Researcher: The target is a chemoreceptor zinc-binding domain-containing protein from Hymenobacter: MSDDLKQEFDAARIKHMLFKSKLRSALFGSQTAEGPIRDPQQCAFGHWLTQRVLPDFGHLSESRELDRLHTQIHREASRLLDMHHAGQQDAAIAELTEINRLADQITRLLRTMEDSVRSGR

The starting nanobody, numbered sequentially along its chain, is: QVQLVESGGGLVQSGDSLRLSCTASGRLSSGTVMGWYRQAPGKRRELVADILGEPDTNYADSVKGRFTISRDNTKDTVYLQMNSLKPEDTAVYYCNAWDVVTDDDYWGKGTQVTVSS

Modelled complex:
């Protein structure tokens, strides 16, 4: 019902927050698996996009933009991890600002898309 | 403004345990990651462990299996259980709270942990 949609979008927001958290932790030296950070197809949020959003809500322009931004944020995250492994840890941490900018755009699109879906568009 | 207050540090012997706690004096959002970092003299501050919510934790490789992070969501308090302590764990341990959404980043003043042989 509409409570199910809210719960679904809340879960998507959590998956997105976990991505940001894992990336920051990795840049500060944690030994977390990098595949889900680097590859949008290994990301839980990416699975949701592929299996739910694009098939069911692909008529919304927000859905396609969300997919594009999600691919972009993984590309940038992968670049930061490469910098980290090349010994440029401080520079990689400083560039988290770009990740935060992309993440804010994703968050805004999730809100807009949730509003559209819940209103029947 | 949020203030973080650490407690539980001290001087212990190799093999001992300590439990650190950190409480936020202001309100933290549900999107806040809390964690512990440490810094030994002449070293870079490094992540020890962080937690958004169980089971969403990260650990430094050097502490896996010995340290456990946990969080009381109702009290804005994070804990670090440190078992099998080694002299190389000697450092100032800092509490961190980072709001993933707003990017607000709060640090405690730190608590000294010293592990003697």
């Amino acid at each position: 019902m509409s409570d199910d949609l809210k719960q679904e979008f809340d879960a998507a927001r959590i998956k997105h927050m976990l991505f940001k958290s894992k990336l920051r932790s990795a840049l500060f030296g944690s030994q977390t698996a990098e595949g889900p950070i680097r590859d949008p197809q290994q990301c839980a949020f990416g699975h949701w996009l592929t299996q739910r959003v694009l098939p069911d809500f692909g008529h919304l322009s927000e859905s396609r933009e969300l997919d594009r931004l999600h691919t972009q944020i993984h590309r940038e995250a992968s670049r930061l991890l490469d910098m980290h492994h090349a010994g440029q840890q401080d520079a990689a941490i400083a560039e988290l600002t770009e990740i935060n900018r992309l993440a804010d755009q994703i968050t805004r699109l999730l809100r807009t898309m949730e509003d559209s879906v819940r209103s029947g568009r | 403004q949020v203030q973080l207050v650490e407690s539980g540090g001290g001087l212990v012997q190799s093999g001992d345990s300590l439990r650190l706690s950190c409480t936020a004096s202001g309100r933290l959002s549900s999107g806040t990651v809390m964690g512990w970092y440490r810094q030994a003299p002449g070293k870079r501050r490094e992540l020890v462990a962080d937690i958004l919510g169980e089971p969403d934790t990260n650990y430094a490789d050097s502490v896996k299996g010995r340290f456990t992070i946990s969080r009381d969501n109702t009290k804005d308090t994070v804990y670090l259980q440190m078992n099998s302590l080694k002299p190389e764990d000697t450092a100032v341990y800092y509490c961190n709270a980072w709001d993933v959404v707003t990017d607000d980043d709060y640090w405690g003043k730190g608590t000294q942990v010293t592990v003697s042989s």

Modeller: None of these binders has been made or tested, so all structures and outcomes are predictions.

Researcher: Would mutating the binder's valine 100 to isoleucine, in CDR3, hurt its grip on the target?

Modeller: No, binding is predicted to hold steady. Both residues rest against the target's Met17 and Lys20 and make a backbone hydrogen bond to Lys20. The larger isoleucine also reaches target Ser21, without apparent benefit, so the starting design remains the running best.

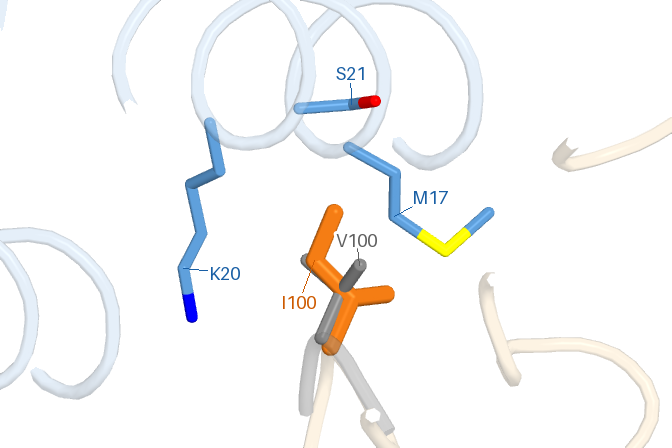
Valine 100 to isoleucine beside target Met17, Lys20 and Ser21, with the old side chain gray, the new one orange and the target's residues blue. Dashes in these pictures mark polar contacts in a single prediction; the discussion ignores those that don't recur across predictions.

Researcher: Is the effect of valine 100 to glutamate with aspartate 105 to glutamine, both in CDR3, positive, negative or null?

Modeller: Strongly negative, in the predictions. This candidate cannot be placed reliably on the target, so its contacts are unknown. It puts a charge where valine meets target Met17 and removes the charge that pairs with target Arg24, and either could be costly.

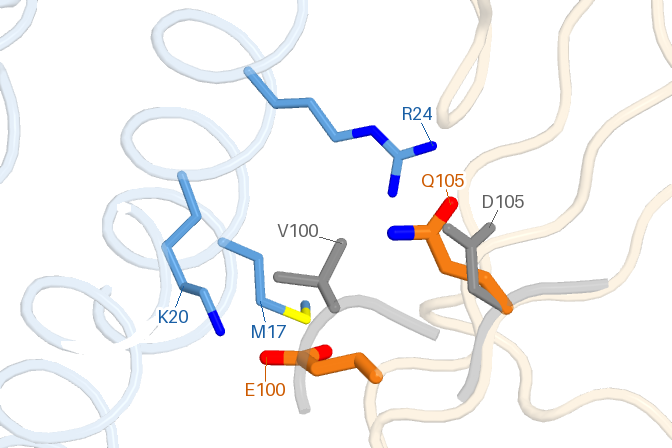
Valine 100 to glutamate and aspartate 105 to glutamine, overlaid on the earlier design's pose, with target Met17, Lys20 and Arg24.

Researcher: Would valine 100 to isoleucine with aspartate 103 to asparagine make a stronger or a weaker candidate?

Modeller: Stronger, as modelled, and it becomes the running best. Ile100 again reaches target Ser21. At CDR3 position 103, asparagine stays against the target's Asn100, but the hydrogen bond moves from that residue to target Lys20. Binder Leu52 loses contact with target Leu18. Since isoleucine alone makes no difference, the gain probably comes from Asn103 or the combination.

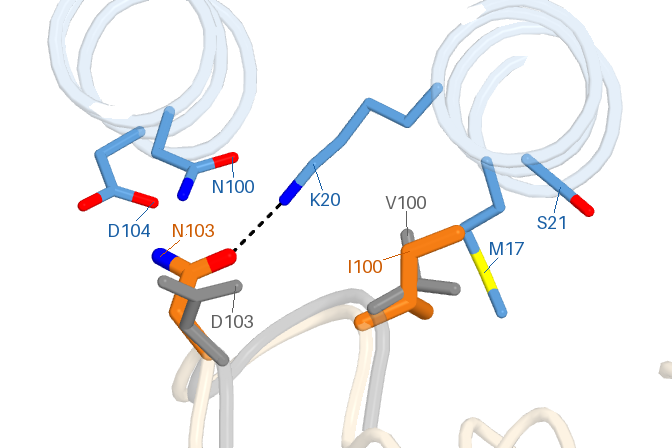
Valine 100 to isoleucine and aspartate 103 to asparagine, with target Met17, Lys20, Ser21, Asn100 and Asp104.

Researcher: Is threonine 57 to glutamine with tryptophan 98 to glutamine better, worse or the same as the running best?

Modeller: Far worse for predicted binding. Trp98 in CDR3 lies across the target's Lys20, Ser21 and Arg24. Glutamine keeps only Arg24, though it adds a hydrogen bond there, and binder Ile100 loses Ser21. Position 57 in CDR2 just grazes target Lys22 either way. Losing the broad ring is a plausible cause, but the mutations are not separated.

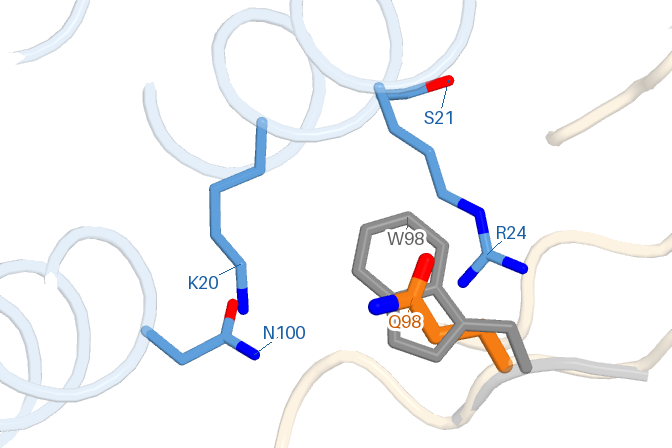
Tryptophan 98 to glutamine, with target Lys20, Ser21, Arg24 and Asn100.

Researcher: Would aspartate 56 to serine with asparagine 103 to tryptophan hurt the binder's grip?

Modeller: Yes, binding is expected to weaken. Tryptophan lies against the target's Lys20, Leu96 and Asn100 but gives up the hydrogen bond to Lys20. In CDR2, the smaller serine only skims target Leu18, where aspartate sits snugly, and binder Asn58 no longer rests on target Lys22. The added bulk apparently does not repay these losses.

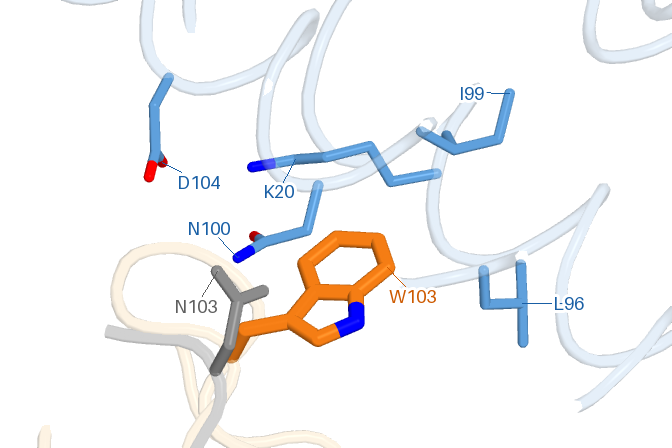
Asparagine 103 to tryptophan, with target Lys20, Leu96, Ile99, Asn100 and Asp104.

Researcher: Is the effect of aspartate 50 to serine with asparagine 96 to glycine positive, negative or null?

Modeller: Negative, with a large computed loss. Asp50 in CDR2 hydrogen-bonds to target Ser25, and Asn96 in CDR3 to target Arg24. The shorter replacements make neither bond, and glycine may also loosen the base of CDR3. Which mutation matters more is unclear.

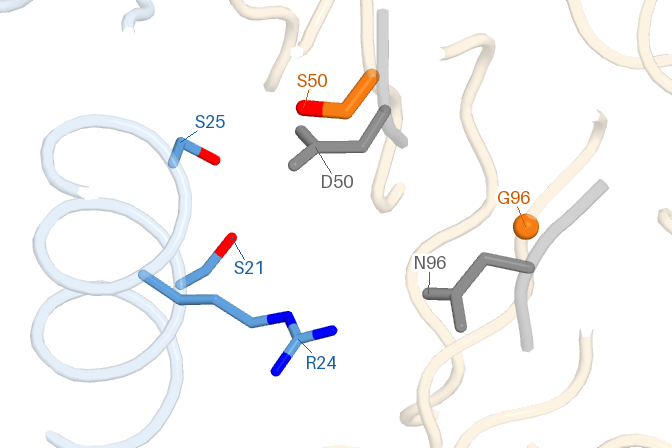
Aspartate 50 to serine and asparagine 96 to glycine, with target Ser21, Arg24 and Ser25.

Researcher: Would glycine 31 to phenylalanine with leucine 52 to phenylalanine give a stronger or a weaker candidate?

Modeller: Stronger, by prediction, and both mutations join the running best. In CDR1, glycine hardly reaches target Met17, whereas phenylalanine settles against it. In CDR2, Phe52 keeps leucine's contact with Met17 and adds target Leu18. Aromatic rings seem to suit this hydrophobic stretch of helix, though neither can be credited alone.

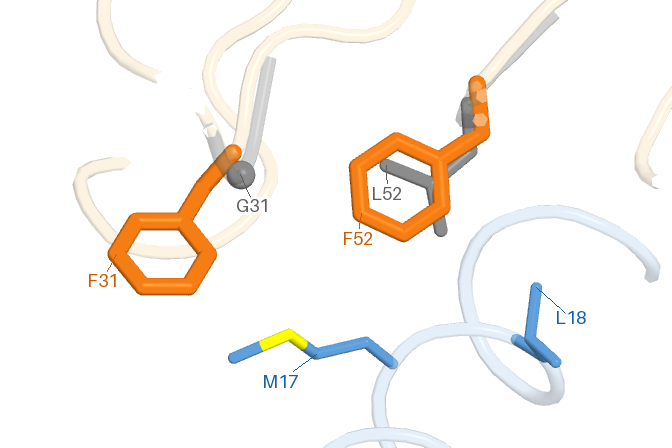
Leucine 52 to phenylalanine and glycine 31 to phenylalanine, with target Met17 and Leu18.

Researcher: Is threonine 57 to proline better, worse or the same as the running best?

Modeller: About the same, as modelled, so it is not kept. Threonine's faint contact with target Lys22 disappears. Neighbouring binder Asp56 leaves target Leu18 and forms a salt bridge with Lys22, which may be an even trade.

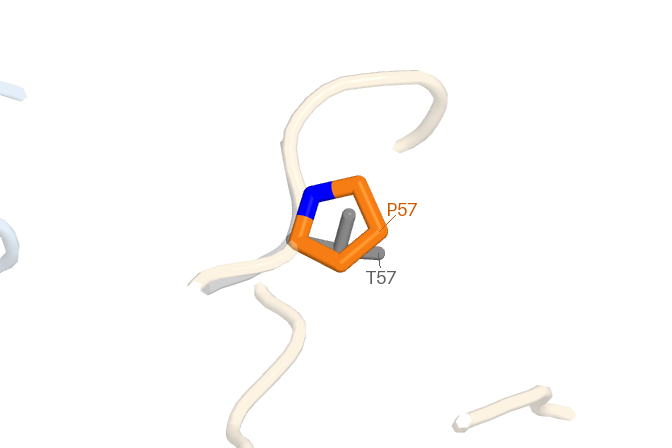
Threonine 57 to proline, with no target residue near enough to draw.

Researcher: Would threonine 32 to isoleucine, in CDR1, hurt the binder's grip?

Modeller: No, it is predicted to improve it, and the mutation is carried forward. Neither residue touches the target consistently, so direct contacts do not explain the gain. The binder's framework Tyr37 acquires a hydrogen bond to target Arg24, which may reflect an indirect shift in how the binder sits.

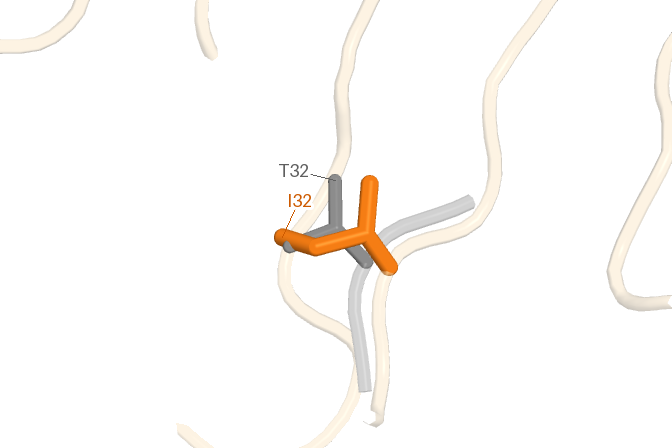
Threonine 32 to isoleucine, with no target residue near enough to draw.

Researcher: Is the effect of aspartate 105 to proline on affinity positive, negative or null?

Modeller: Negative, the predictions say. Aspartate forms a salt bridge with target Arg24, while proline makes no lasting contact. Binder Asn96 also loses its hydrogen bond to Arg24, and framework Arg44 its contact with target Gln89. The negative charge probably matters, although proline could also distort CDR3.

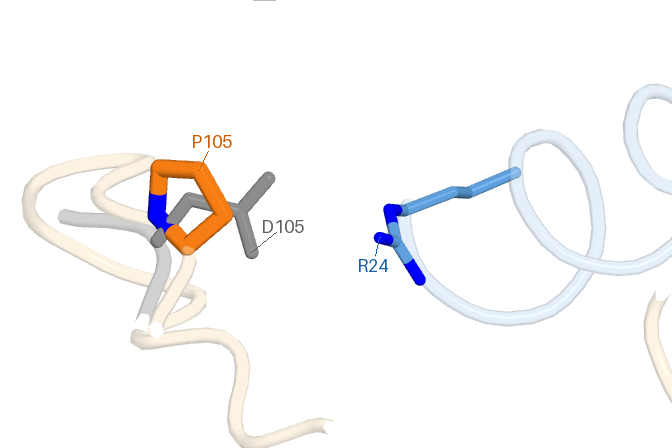
Aspartate 105 to proline, with target Arg24.

Researcher: With Ile32 now in the binder, would threonine 57 to proline make a stronger or a weaker candidate?

Modeller: Neither; it is computed to be about equivalent, and threonine stays. The light touch on target Lys22 goes again, as does binder Asp56's contact with target Leu18. No salt bridge replaces them this time, which suggests that they contribute little.

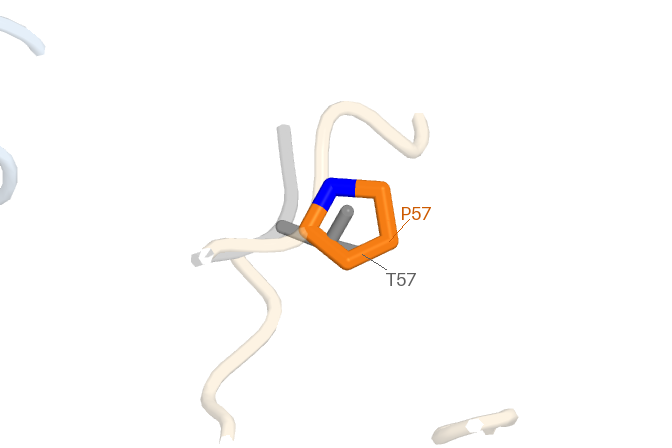
Threonine 57 to proline, with no target residue close enough to show.

Researcher: Is asparagine 58 to glycine, in CDR2, better, worse or the same as the running best?

Modeller: About the same for predicted binding, so asparagine stays. It hydrogen-bonds to the target's Lys22 and Ser25, whereas glycine merely brushes Ser25 and Ser30. The bond from binder Tyr37 to target Arg24 goes too. The contacts do not explain this tolerance, though hydrogen bonds can be worth little when water can replace them.

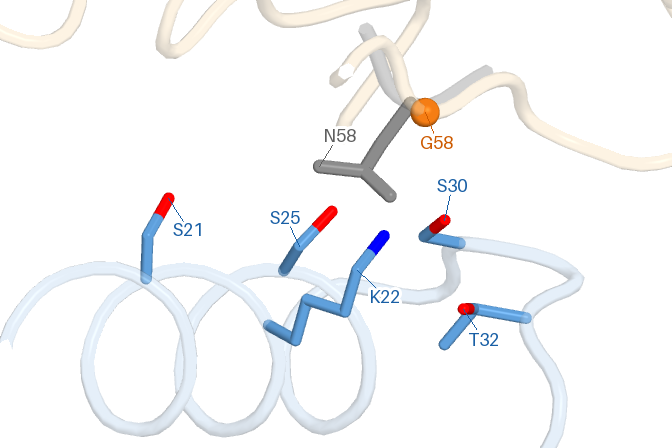
Asparagine 58 to glycine, with target Ser21, Lys22, Ser25, Ser30 and Thr32.

Researcher: Would isoleucine 100 to aspartate with aspartate 105 to tyrosine hurt the binder's grip?

Modeller: Yes, predicted binding weakens greatly, and no trustworthy bound arrangement emerges. As with the glutamate and glutamine pair, this removes both the hydrophobic side chain on target Met17 and the charged partner of target Arg24. Their separate costs remain unknown.

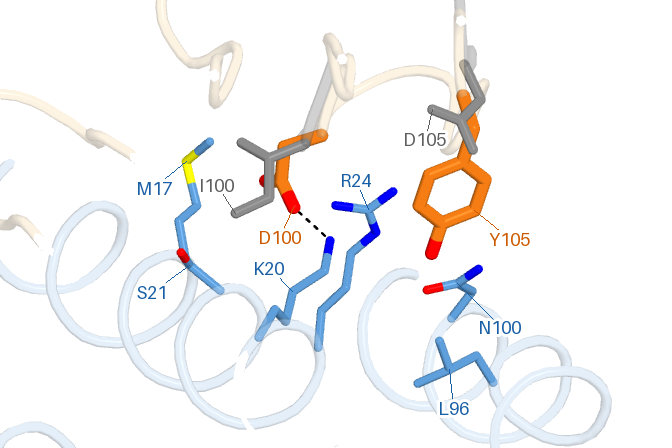
Isoleucine 100 to aspartate and aspartate 105 to tyrosine, with target Met17, Lys20, Ser21, Arg24, Leu96 and Asn100.

Researcher: Is the effect of aspartate 50 to histidine with tryptophan 98 to leucine positive, negative or null?

Modeller: Strongly negative, as computed, and the complex is too uncertain to show new contacts. Histidine may not fit where aspartate bonds to target Ser25, and leucine offers less surface than tryptophan for covering target Lys20, Ser21 and Arg24. Either or both could be responsible.

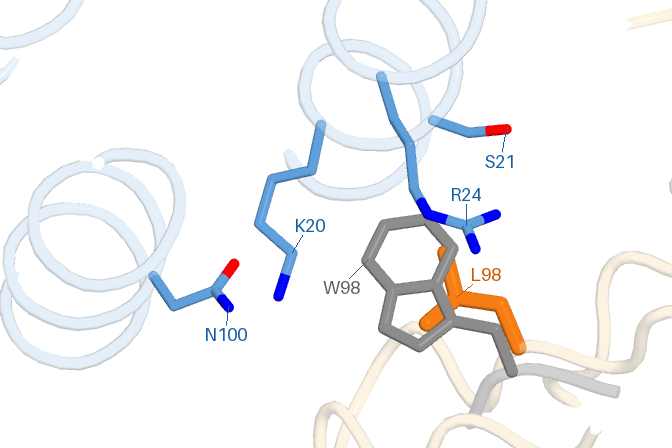
Tryptophan 98 to leucine, with target Lys20, Ser21, Arg24 and Asn100.

Researcher: Would phenylalanine 52 to tryptophan make a stronger or a weaker candidate?

Modeller: Weaker, by prediction. Tryptophan keeps phenylalanine's contacts with target Met17 and Leu18 and adds Ile14, so the contacts alone do not account for the loss. The larger ring may fit less comfortably.

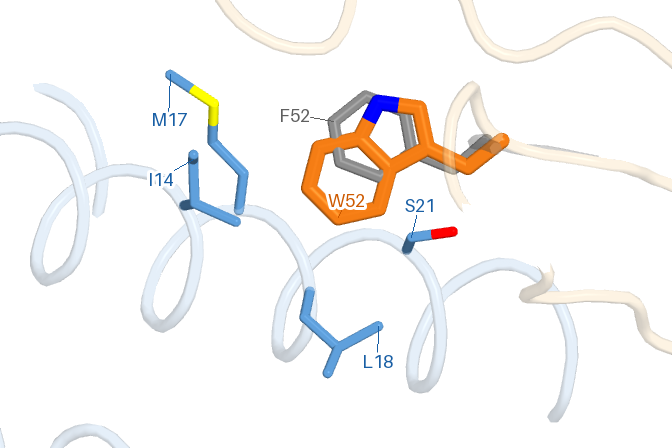
Phenylalanine 52 to tryptophan, with target Ile14, Met17, Leu18 and Ser21.

Researcher: Is glycine 53 to leucine with threonine 57 to glycine, both in CDR2, better, worse or the same as the running best?

Modeller: Better, as modelled, and both are kept. Leucine reaches target Ile14 from a position with no stable contact before, while Gly57 gives up the faint touch on target Lys22. Binder Phe31 now also meets Ile14, Phe52 gains target Ser21, and binder Glu54 replaces Asp56 against target Leu18. Framework Tyr37 loses its bond to target Arg24, and Arg44 its contact with target Gln89. The pair may reshape CDR2 to cover the hydrophobic patch more fully.

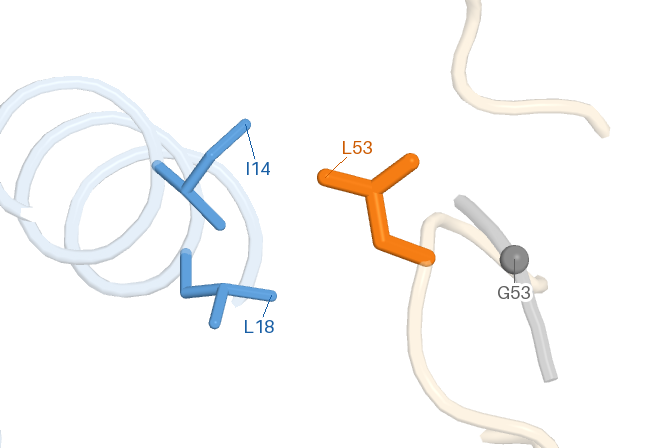
Glycine 53 to leucine, with target Ile14 and Leu18.

Researcher: Which design is best overall?

Modeller: That last candidate, which is predicted to bind far better than the start. It carries Phe31, Ile32, Phe52, Leu53, Gly57, Ile100 and Asn103: QVQLVESGGGLVQSGDSLRLSCTASGRLSSFIVMGWYRQAPGKRRELVADIFLEPDGNYADSVKGRFTISRDNTKDTVYLQMNSLKPEDTAVYYCNAWDIVTNDDYWGKGTQVTVSS

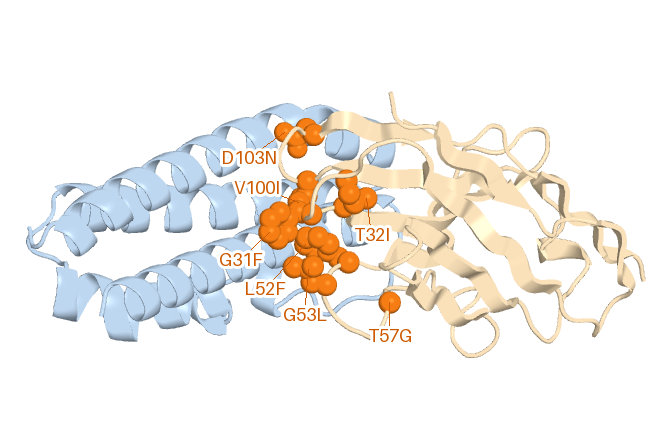
The whole final complex, with the target pale blue, the binder pale orange and the side chains that differ from the start as orange spheres.

Researcher: What does this target want from a binder?

Modeller: The predictions favor hydrophobic cover for the target's Ile14, Met17 and Leu18, supplied by binder Phe31, Phe52, Leu53 and Ile100, with valine about as good at 100 in the starting design. Further along the helix, they favor the binder's broad Trp98 ring over Lys20, Ser21 and Arg24, surrounded by polar partners: Asn103 for target Lys20, Asn96 and Asp105 for Arg24, and Asp50 for Ser25. Much of this rests on paired mutations, so individual shares are uncertain.

The unvaried framework completes the modelled interface, with binder Tyr37 and Leu47 on target Phe28 and binder Arg44 paired with target Asp90. In the binder's loops, isoleucine is favored at 32 despite having no steady contact, while 57 and 58 tolerate some change.

The predictions disfavor an acid at binder position 100 combined with loss of Asp105, the pairs that replace Trp98 or Asp50, and proline at 105. They also disfavor tryptophan at 52, or at 103 alongside Ser56, even though it touches more of the target.